Reshaping a nanobody against a Holliday junction resolvase

The surface that this nanobody covers on its target, a Holliday junction resolvase from Eubacteriales, is a hydrophobic patch with a largely acidic border. Leucines and an isoleucine on the target's strands form the patch together with a tryptophan and an isoleucine on its last helix, while aspartates and glutamates line the edges.

Target sequence: MSNKSNGTDFEKEFAQKLSDHGFWVHRMQDNQNGQPFDVIAARDGETLVFDCKDCRSGSFYLRRIEENQKNAMKLWMECGNSEGIFVVRFPDGEAFLMGISDLEEAWSNGIRHIDRGHAKYYGAPLGAWLERIEQL

Starting nanobody (VHH) sequence: QLQLVESGGGLVQPGGSLRLSCAASGFSFLFHYIAWVRQPHGKGLEYIATIRQLLGKIYYSDSVKGRFTISRDNAKNTLYLQMNSLKPEDTAMYYCARLKGPRSVNPKYKGQGTQVTVSS

In silico complex, binder last:
Amino acid sequence: MSNKSNGTDFEKEFAQKLSDHGFWVHRMQDNQNGQPFDVIAARDGETLVFDCKDCRSGSFYLRRIEENQKNAMKLWMECGNSEGIFVVRFPDGEAFLMGISDLEEAWSNGIRHIDRGHAKYYGAPLGAWLERIEQL
Amino acid sequence: QLQLVESGGGLVQPGGSLRLSCAASGFSFLFHYIAWVRQPHGKGLEYIATIRQLLGKIYYSDSVKGRFTISRDNAKNTLYLQMNSLKPEDTAMYYCARLKGPRSVNPKYKGQGTQVTVSS
């Protein structure tokens, strides 16, 4: 069994949802050097990277995004890829997608933690996004 | 080969309308942060309309809100800008671009532009 937090279970569930929607998916393994993304997925010549946050408190604190992760996501985009995406699950089980640019906008507006209302405003519900991808 | 090709510019009188198009090849708009930006002669870039990669959430600058409408056709991989109630201050070179941040154009993924001139 996983001897890790519930965040690892969320990563597995998210990766499975992507796979069920036609993505090639790989979950990044922990290592002592850290990792910039939890999940990498590809479909139709596009590659997406995701970091999963399982937020039991009901808030995703923006200070928890490490500088090396931000730098890695920026380099990823500079290489011609789409921006990195944070997948945030709230205690009721609903998950939202937010790009790093969405979170930077929230920060510039004075927001320091993302609650459900912020996620709805700045991001997209995972289910709705998957339905849009399915119609491609 | 990644390309963005703008079209639809021209000369129009104040109060008139134009529809700009941007045809993209080599990538999908659905997975990228895309914007219309403009550059009045001798001035810096102004970010005027943005459509997000996730569910297509749309933002407009205050200078065009209510007058301009951004849209896209994912099947044709084409971005549009409907410009109504045009004013002389809308005169500029208009570009579509992939962004690498909310207000950071990636120079590699910006087209050549289409000129819009609004004058009596």
């Amino acid at each position: 069994m996983s001897n890790k937090s519930n965040g690892t279970d969320f990563e597995k569930e998210f990766a499975q949802k992507l796979s069920d929607h036609g993505f090639w998916v790989h979950r990044m393994q922990d290592n002592q050097n850290g990792q910039p993304f939890d999940v990498i997925a590809a479909r139709d010549g596009e590659t997406l990277v995701f970091d999963c946050k399982d937020c039991r408190s009901g808030s995703f604190y923006l200070r928890r995004i490490e500088e090396n992760q931000k730098n890695a996501m920026k380099l990823w985009m500079e290489c011609g890829n789409s921006e990195g995406i944070f997948v945030v699950r709230f205690p009721d089980g609903e998950a939202f997608l937010m790009g790093i640019s969405d979170l930077e906008e929230a920060w510039s507006n004075g927001i320091r933690h993302i609650d459900r209302g912020h996620a709805k405003y700045y991001g997209a519900p995972l289910g709705a996004w998957l339905e849009r991808i399915e119609q491609l | 080969q990644l390309q963005l090709v703008e079209s639809g510019g021209g000369l129009v009188q104040p109060g008139g309308s134009l529809r700009l198009s941007c045809a993209a090849s080599g990538f999908s708009f659905l997975f990228h942060y895309i914007a219309w930006v403009r550059q009045p002669h001798g001035k810096g870039l102004e970010y005027i309309a943005t459509i997000r990669q996730l569910l297509g959430k749309i933002y407009y600058s205050d200078s065009v809100k209510g007058r301009f409408t951004i849209s896209r056709d994912n099947a044709k991989n084409t971005l549009y800008l409907q410009m109504n109630s045009l004013k002389p201050e809308d005169t500029a070179m208009y570009y579509c671009a992939r962004l690498k941040g909310p207000r950071s154009v990636n120079p590699k993924y910006k087209g050549q532009g289409t000129q819009v001139t609004v004058s009596s």

Residues are numbered sequentially along each chain, without an antibody numbering scheme. At the start, binder L30, F31, L54 and L55 lie on and around the patch, and binder H32, R52 and K100 make polar contacts with the border. All structures and binding outcomes here are computational predictions, and none is a measurement. Each variant is built on, and compared with, the best design so far, called the template.

1. The changes R52->S and Q53->S together reduce predicted binding. In the template, binder R52 forms salt bridges with target D102 and E105, and binder Q53 rests against target E83. The variant cannot be placed on the target reliably, so the contacts of its serines are unknown. Removing a positive charge from an acidic edge is a plausible cause, though the two changes are not separated.

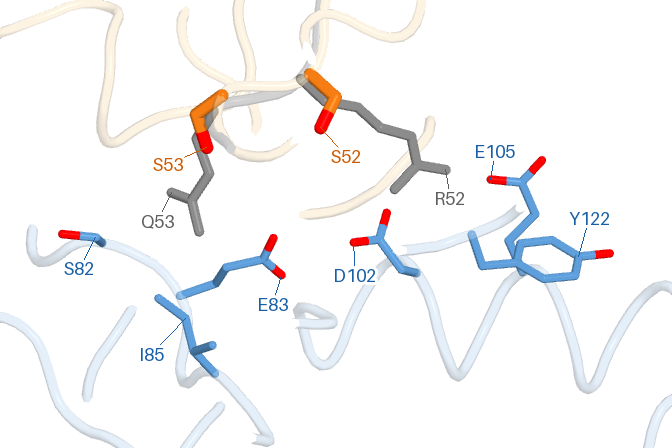
R52->S and Q53->S near target E83, D102 and E105, with old side chains in gray, new ones in orange and target residues in blue. These views use one predicted model apiece and draw its polar contacts as dashes; only those that persist from model to model count as bonds in the text.

2. With S28->N, predicted binding is essentially unchanged. Both residues hydrogen bond to target E46 through the backbone, a contact that needs no particular side chain. New contacts elsewhere, from binder Y33 to target E83 and binder K108 to target G80, bring no clear benefit, and the starting design remains the template.

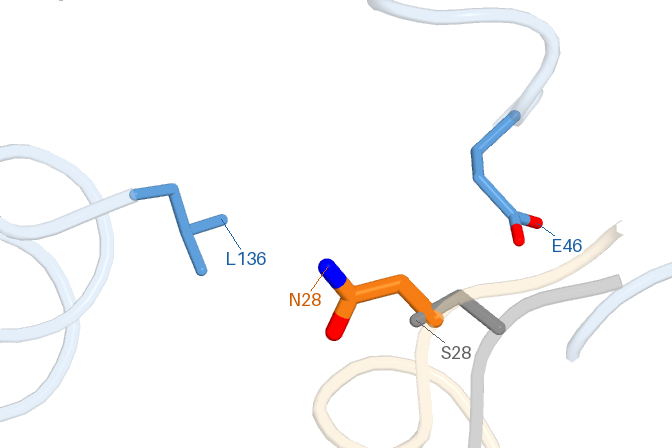
S28->N beside target E46 and L136.

3. Combining Q53->S with L55->T makes the modelled interaction stronger. Binder position 53 leaves target E83 and only grazes R132, while position 55 trades target A124, A128 and W129 for G123. Their neighbors gain polar contacts: binder R52 forms a salt bridge with target E83, binder L54 a backbone hydrogen bond with target R132, and binder Y33 a hydrogen bond with target S101. The smaller side chains may let the loop settle more favorably. Both changes enter the template.

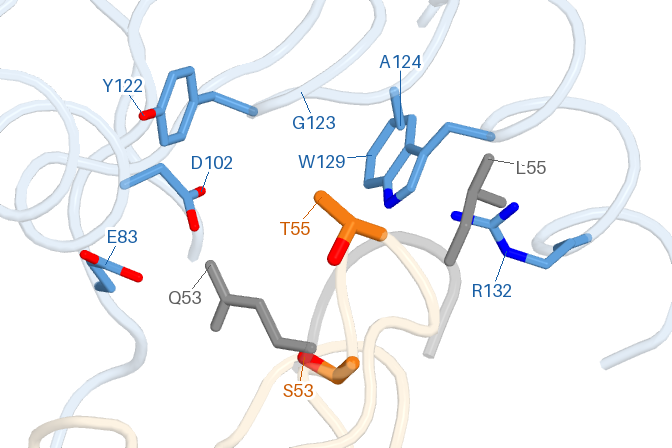
Q53->S and L55->T with target E83, G123, A124, W129 and R132.

4. The F31->K variant is predicted to bind worse. The phenylalanine sits among target E46, L48, W129 and I133, whereas the lysine merely brushes E46, G80 and S82. The binder shifts, and its S28 and H32 lose their hydrogen bonds to target E46. Even with a glutamate nearby, a positive charge seems a poor substitute for a ring covering nonpolar surface. F31 stays.

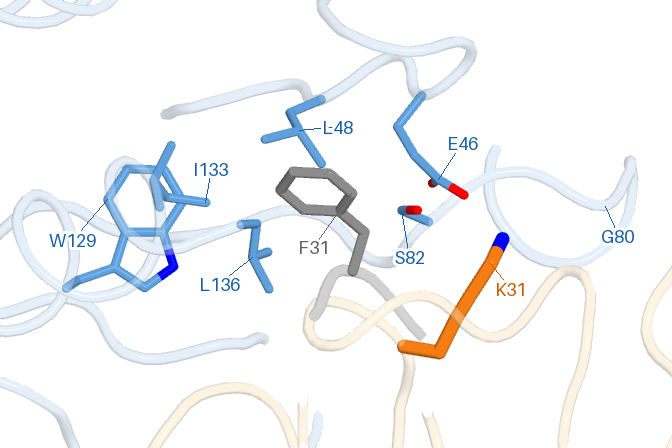
F31->K among target E46, L48, W129 and I133.

5. Predicted affinity decreases with K57->F. In the current template, binder K57 forms a salt bridge with target E105. The phenylalanine leans on target Y121 instead, and binder Y59 also loses its hydrogen bond to E105. The aromatic contact apparently fails to repay the loss of both polar links to that glutamate, so the template keeps its lysine.

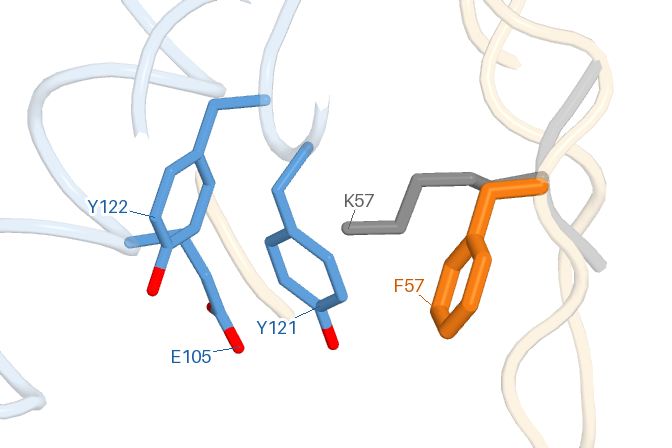
K57->F near target E105, Y121 and Y122.

6. Making S28->H and K57->I together leaves predicted binding about the same. The histidine keeps the backbone hydrogen bond to target E46, while the isoleucine gives up target E105 and hardly reaches Y121. Binder Y33 and Y59 lose hydrogen bonds, but binder R52 moves from target E83 to E105. That replacement partner for E105 may explain why losing the lysine is tolerated here, although the histidine could also compensate. Neither change is kept.

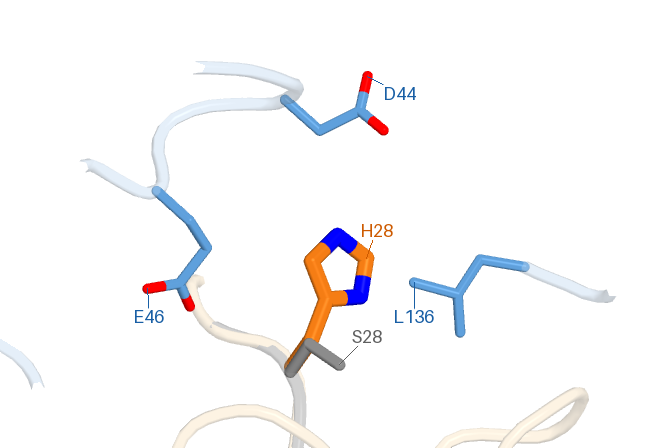
S28->H next to target D44, E46 and L136.

7. A variant carrying T55->A and K108->S underperforms in silico. Alanine touches target G123 as threonine does, but serine loses the hydrogen bond that binder K108 donates to the backbone of target E78. Nearby, binder R98 lets go of the backbone of target G80, and binder H32 parts from target S82. This suggests a loosening along that edge, which cannot be assigned to either change alone. The template stands.

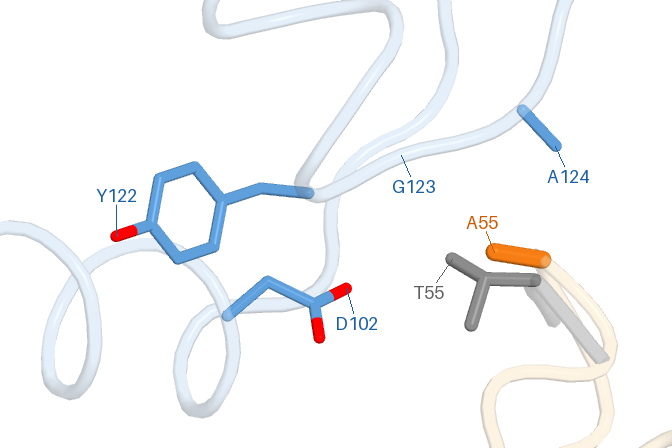
T55->A by target Y122, G123 and A124.

8. F29->I makes no appreciable difference to predicted affinity. Neither side chain has a lasting contact with the target, which fits the result. Elsewhere, added packing, such as binder L54 against target I85, comes with lost hydrogen bonds from binder Y33, Y59 and K108. The change is not adopted.

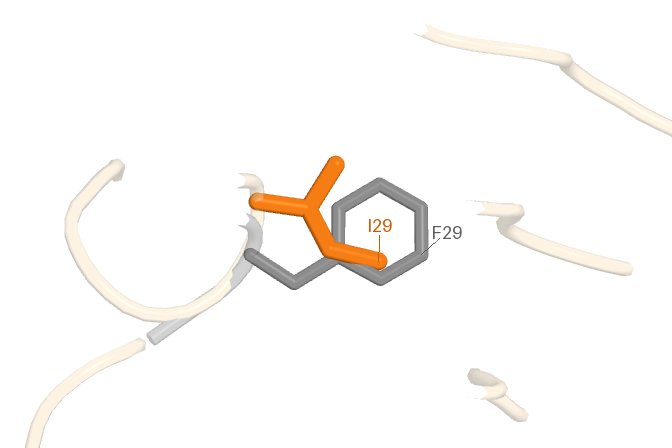
F29->I, with no target residue near enough to be drawn.

9. With S28->W, predicted affinity increases. The backbone hydrogen bond to target E46 persists, and the tryptophan adds a hydrogen bond to target D44 and lies against L136. Binder K57 also picks up contact with target Y121. An indole offers a broad nonpolar face and an NH donor, which probably suits this boundary between acidic and hydrophobic surface; serine, asparagine and histidine make only the backbone bond. W28 joins the template.

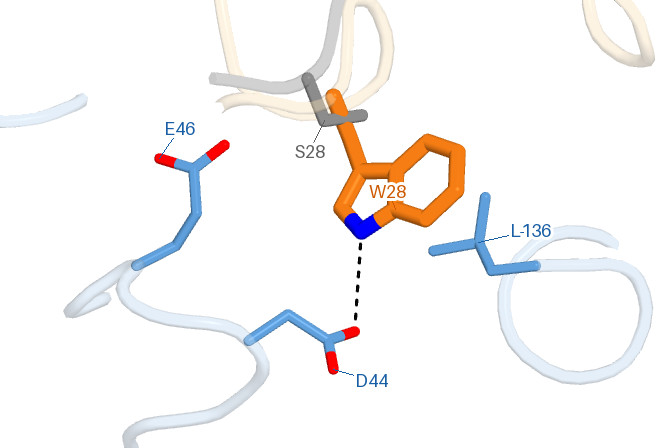
S28->W with target D44, E46 and L136.

10. The pair L30->Y and K57->N makes the modelled interaction much weaker. The tyrosine retains the leucine's contacts with target R132 and I133, adds W129 and L136, and hydrogen bonds to R132. The asparagine loses the salt bridge to target E105 and most of the contact with Y121. Binder F31 also loses target W129, so the tyrosine may be crowding its neighbor. Either change could be responsible, and both are discarded. A residue can gain contacts while the design as a whole loses ground.

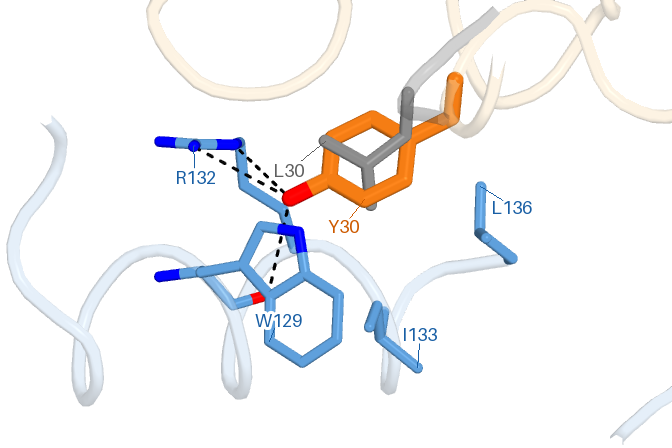
L30->Y against target W129, R132, I133 and L136.

11. Predicted binding is reduced by W28->S together with K108->G. Serine keeps the backbone bond to target E46 but gives up D44 and L136, and glycine has no side chain to reach the backbone of target E78. Binder F31 again loses target W129. The result agrees with the value of tryptophan seen in variant 9, though the missing lysine may contribute. The template is retained.

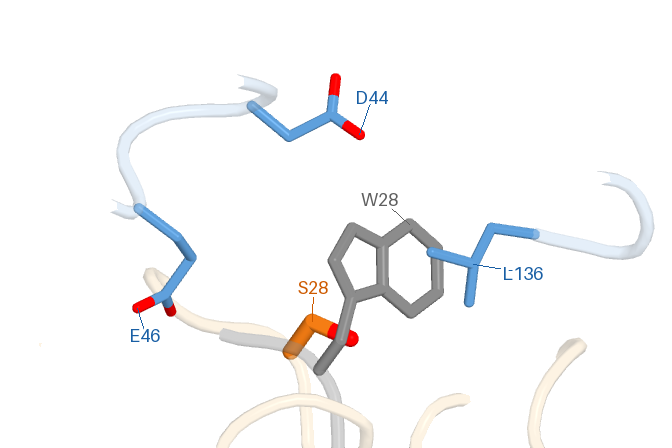
W28->S alongside target D44, E46 and L136.

12. The variant with H32->L and R103->Q is predicted to bind worse. Binder H32 hydrogen bonds to target E46 and nestles against E46 and S82; leucine cannot make that bond and only skims S82. Binder W28 loses its backbone bond to E46, and binder F31 moves from target E46 and I133 toward F50, I85 and L97. Position 103 has no stable target contact in either form, making the histidine the likelier loss. Both changes are dropped.

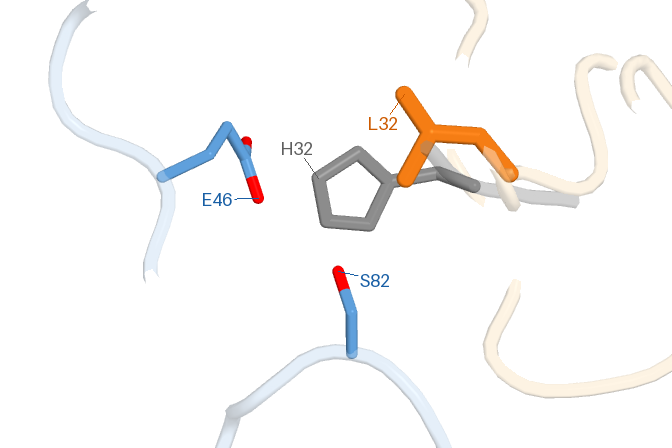
H32->L beside target E46 and S82.

13. Under R52->S and K108->D, the modelled interaction gets weaker. The salt bridges from binder R52 to target E83 and D102 disappear, as does the bond from binder K108 to the backbone of target E78. Neither replacement engages the target steadily. Both changes make the binder more negative opposite an acidic surface, a likely reason for the decline, and neither is carried forward.

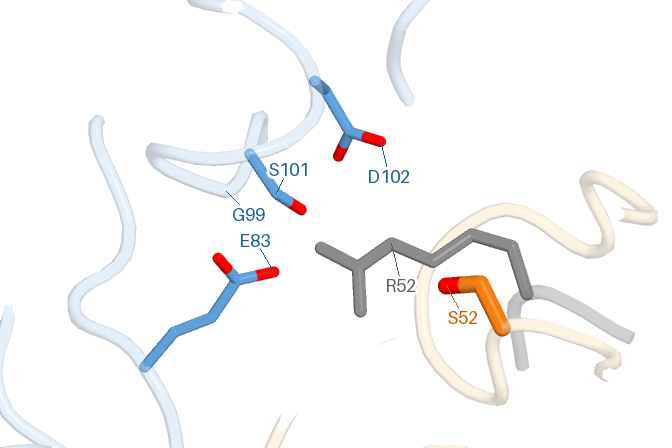
R52->S near target E83, S101 and D102.

14. F29->I combined with Y33->M outperforms the template in silico. Position 29 still makes no persistent contact. At position 33, the tyrosine's packing and hydrogen bond with target S101 give way to methionine lying against target M77, a pairing of flexible, nonpolar side chains. Since F29->I alone is neutral on an earlier template, the methionine is the likelier source of the gain, though it is not tested alone. Both changes enter the template.

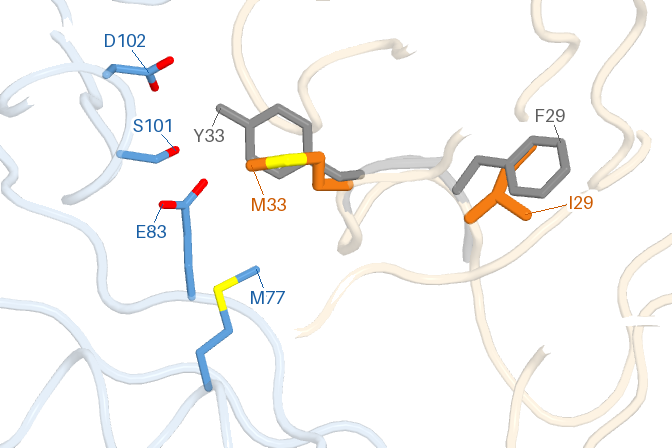
Y33->M and F29->I with target M77, E83, S101 and D102.

15. Predicted affinity decreases sharply with F31->N and K57->T. The phenylalanine contacts target F23, E46, L48, W129 and I133, while the asparagine manages only L48 and a hydrogen bond to W129. The threonine loses target E105 and Y121. In addition, binder W28 loses its bond to target D44, and binder L54 separates from W129. As in variant 4, a polar residue at 31 appears to cover the patch poorly, though the size of the drop may reflect both changes. Neither is kept.

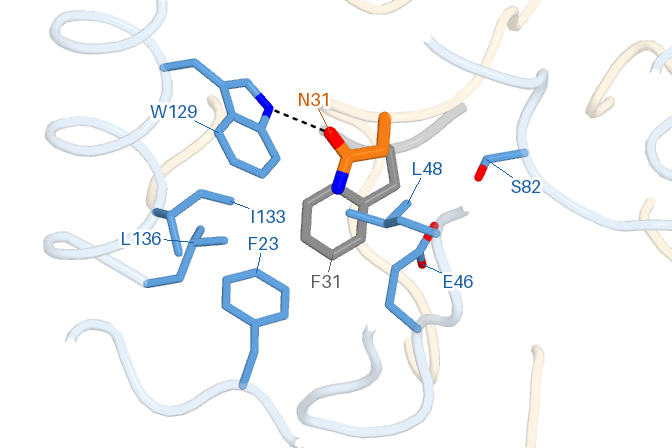
F31->N among target F23, E46, L48, W129 and I133.

16. With K100->R and N106->D, predicted binding holds about level. Binder K100 rests on target E78; arginine keeps that contact, bonds to the E78 backbone and reaches target G80. Binder position 106 is only in glancing contact with G80 either way. The contacts do not explain why the added bond brings no gain, and the template stays as it is.

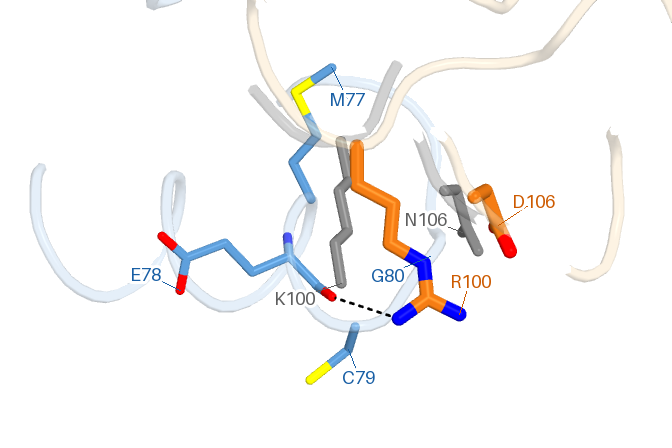
K100->R and N106->D near target M77, E78, C79 and G80.

The best design overall is variant 14, which carries S28->W, F29->I, Y33->M, Q53->S and L55->T. It is predicted to bind far better than the starting nanobody, and its interface is modelled with confidence.

Final nanobody sequence: QLQLVESGGGLVQPGGSLRLSCAASGFWILFHMIAWVRQPHGKGLEYIATIRSLTGKIYYSDSVKGRFTISRDNAKNTLYLQMNSLKPEDTAMYYCARLKGPRSVNPKYKGQGTQVTVSS

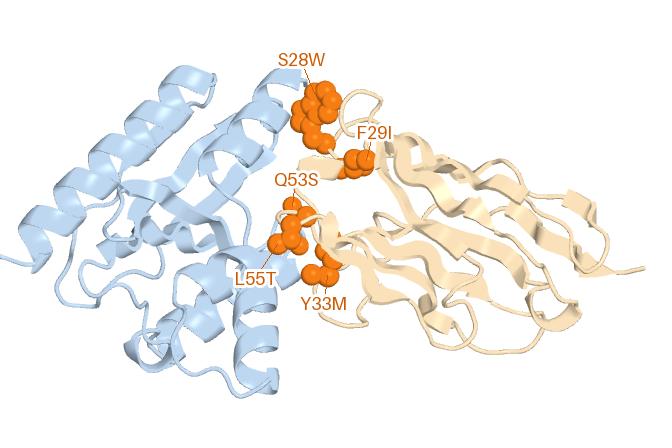
The final complex, with the target in pale blue, the binder in pale orange and the side chains that differ from the start as orange spheres.

For this target, the predictions favor a hydrophobic center built around binder F31, whose ring covers target L48, W129 and I133, flanked by binder L30 and L54. Where the patch meets target D44 and E46, they favor side chains that both pack and hydrogen bond: tryptophan at binder position 28 and, less certainly, histidine at 32. Small residues at binder positions 53 and 55 are favored as a pair, and methionine at 33, facing target M77, is favored in the company of binder I29.

Along the acidic border, the predictions favor keeping binder R52 and K57 positive opposite target D102 and E105, although losing K57 is tolerated in one variant where R52 takes over E105. Binder K108 may also be worth keeping, but it is only ever changed alongside another residue. The predictions disfavor polar replacements for binder F31, stripping positive charge from the rim, and tyrosine at 30 combined with asparagine at 57.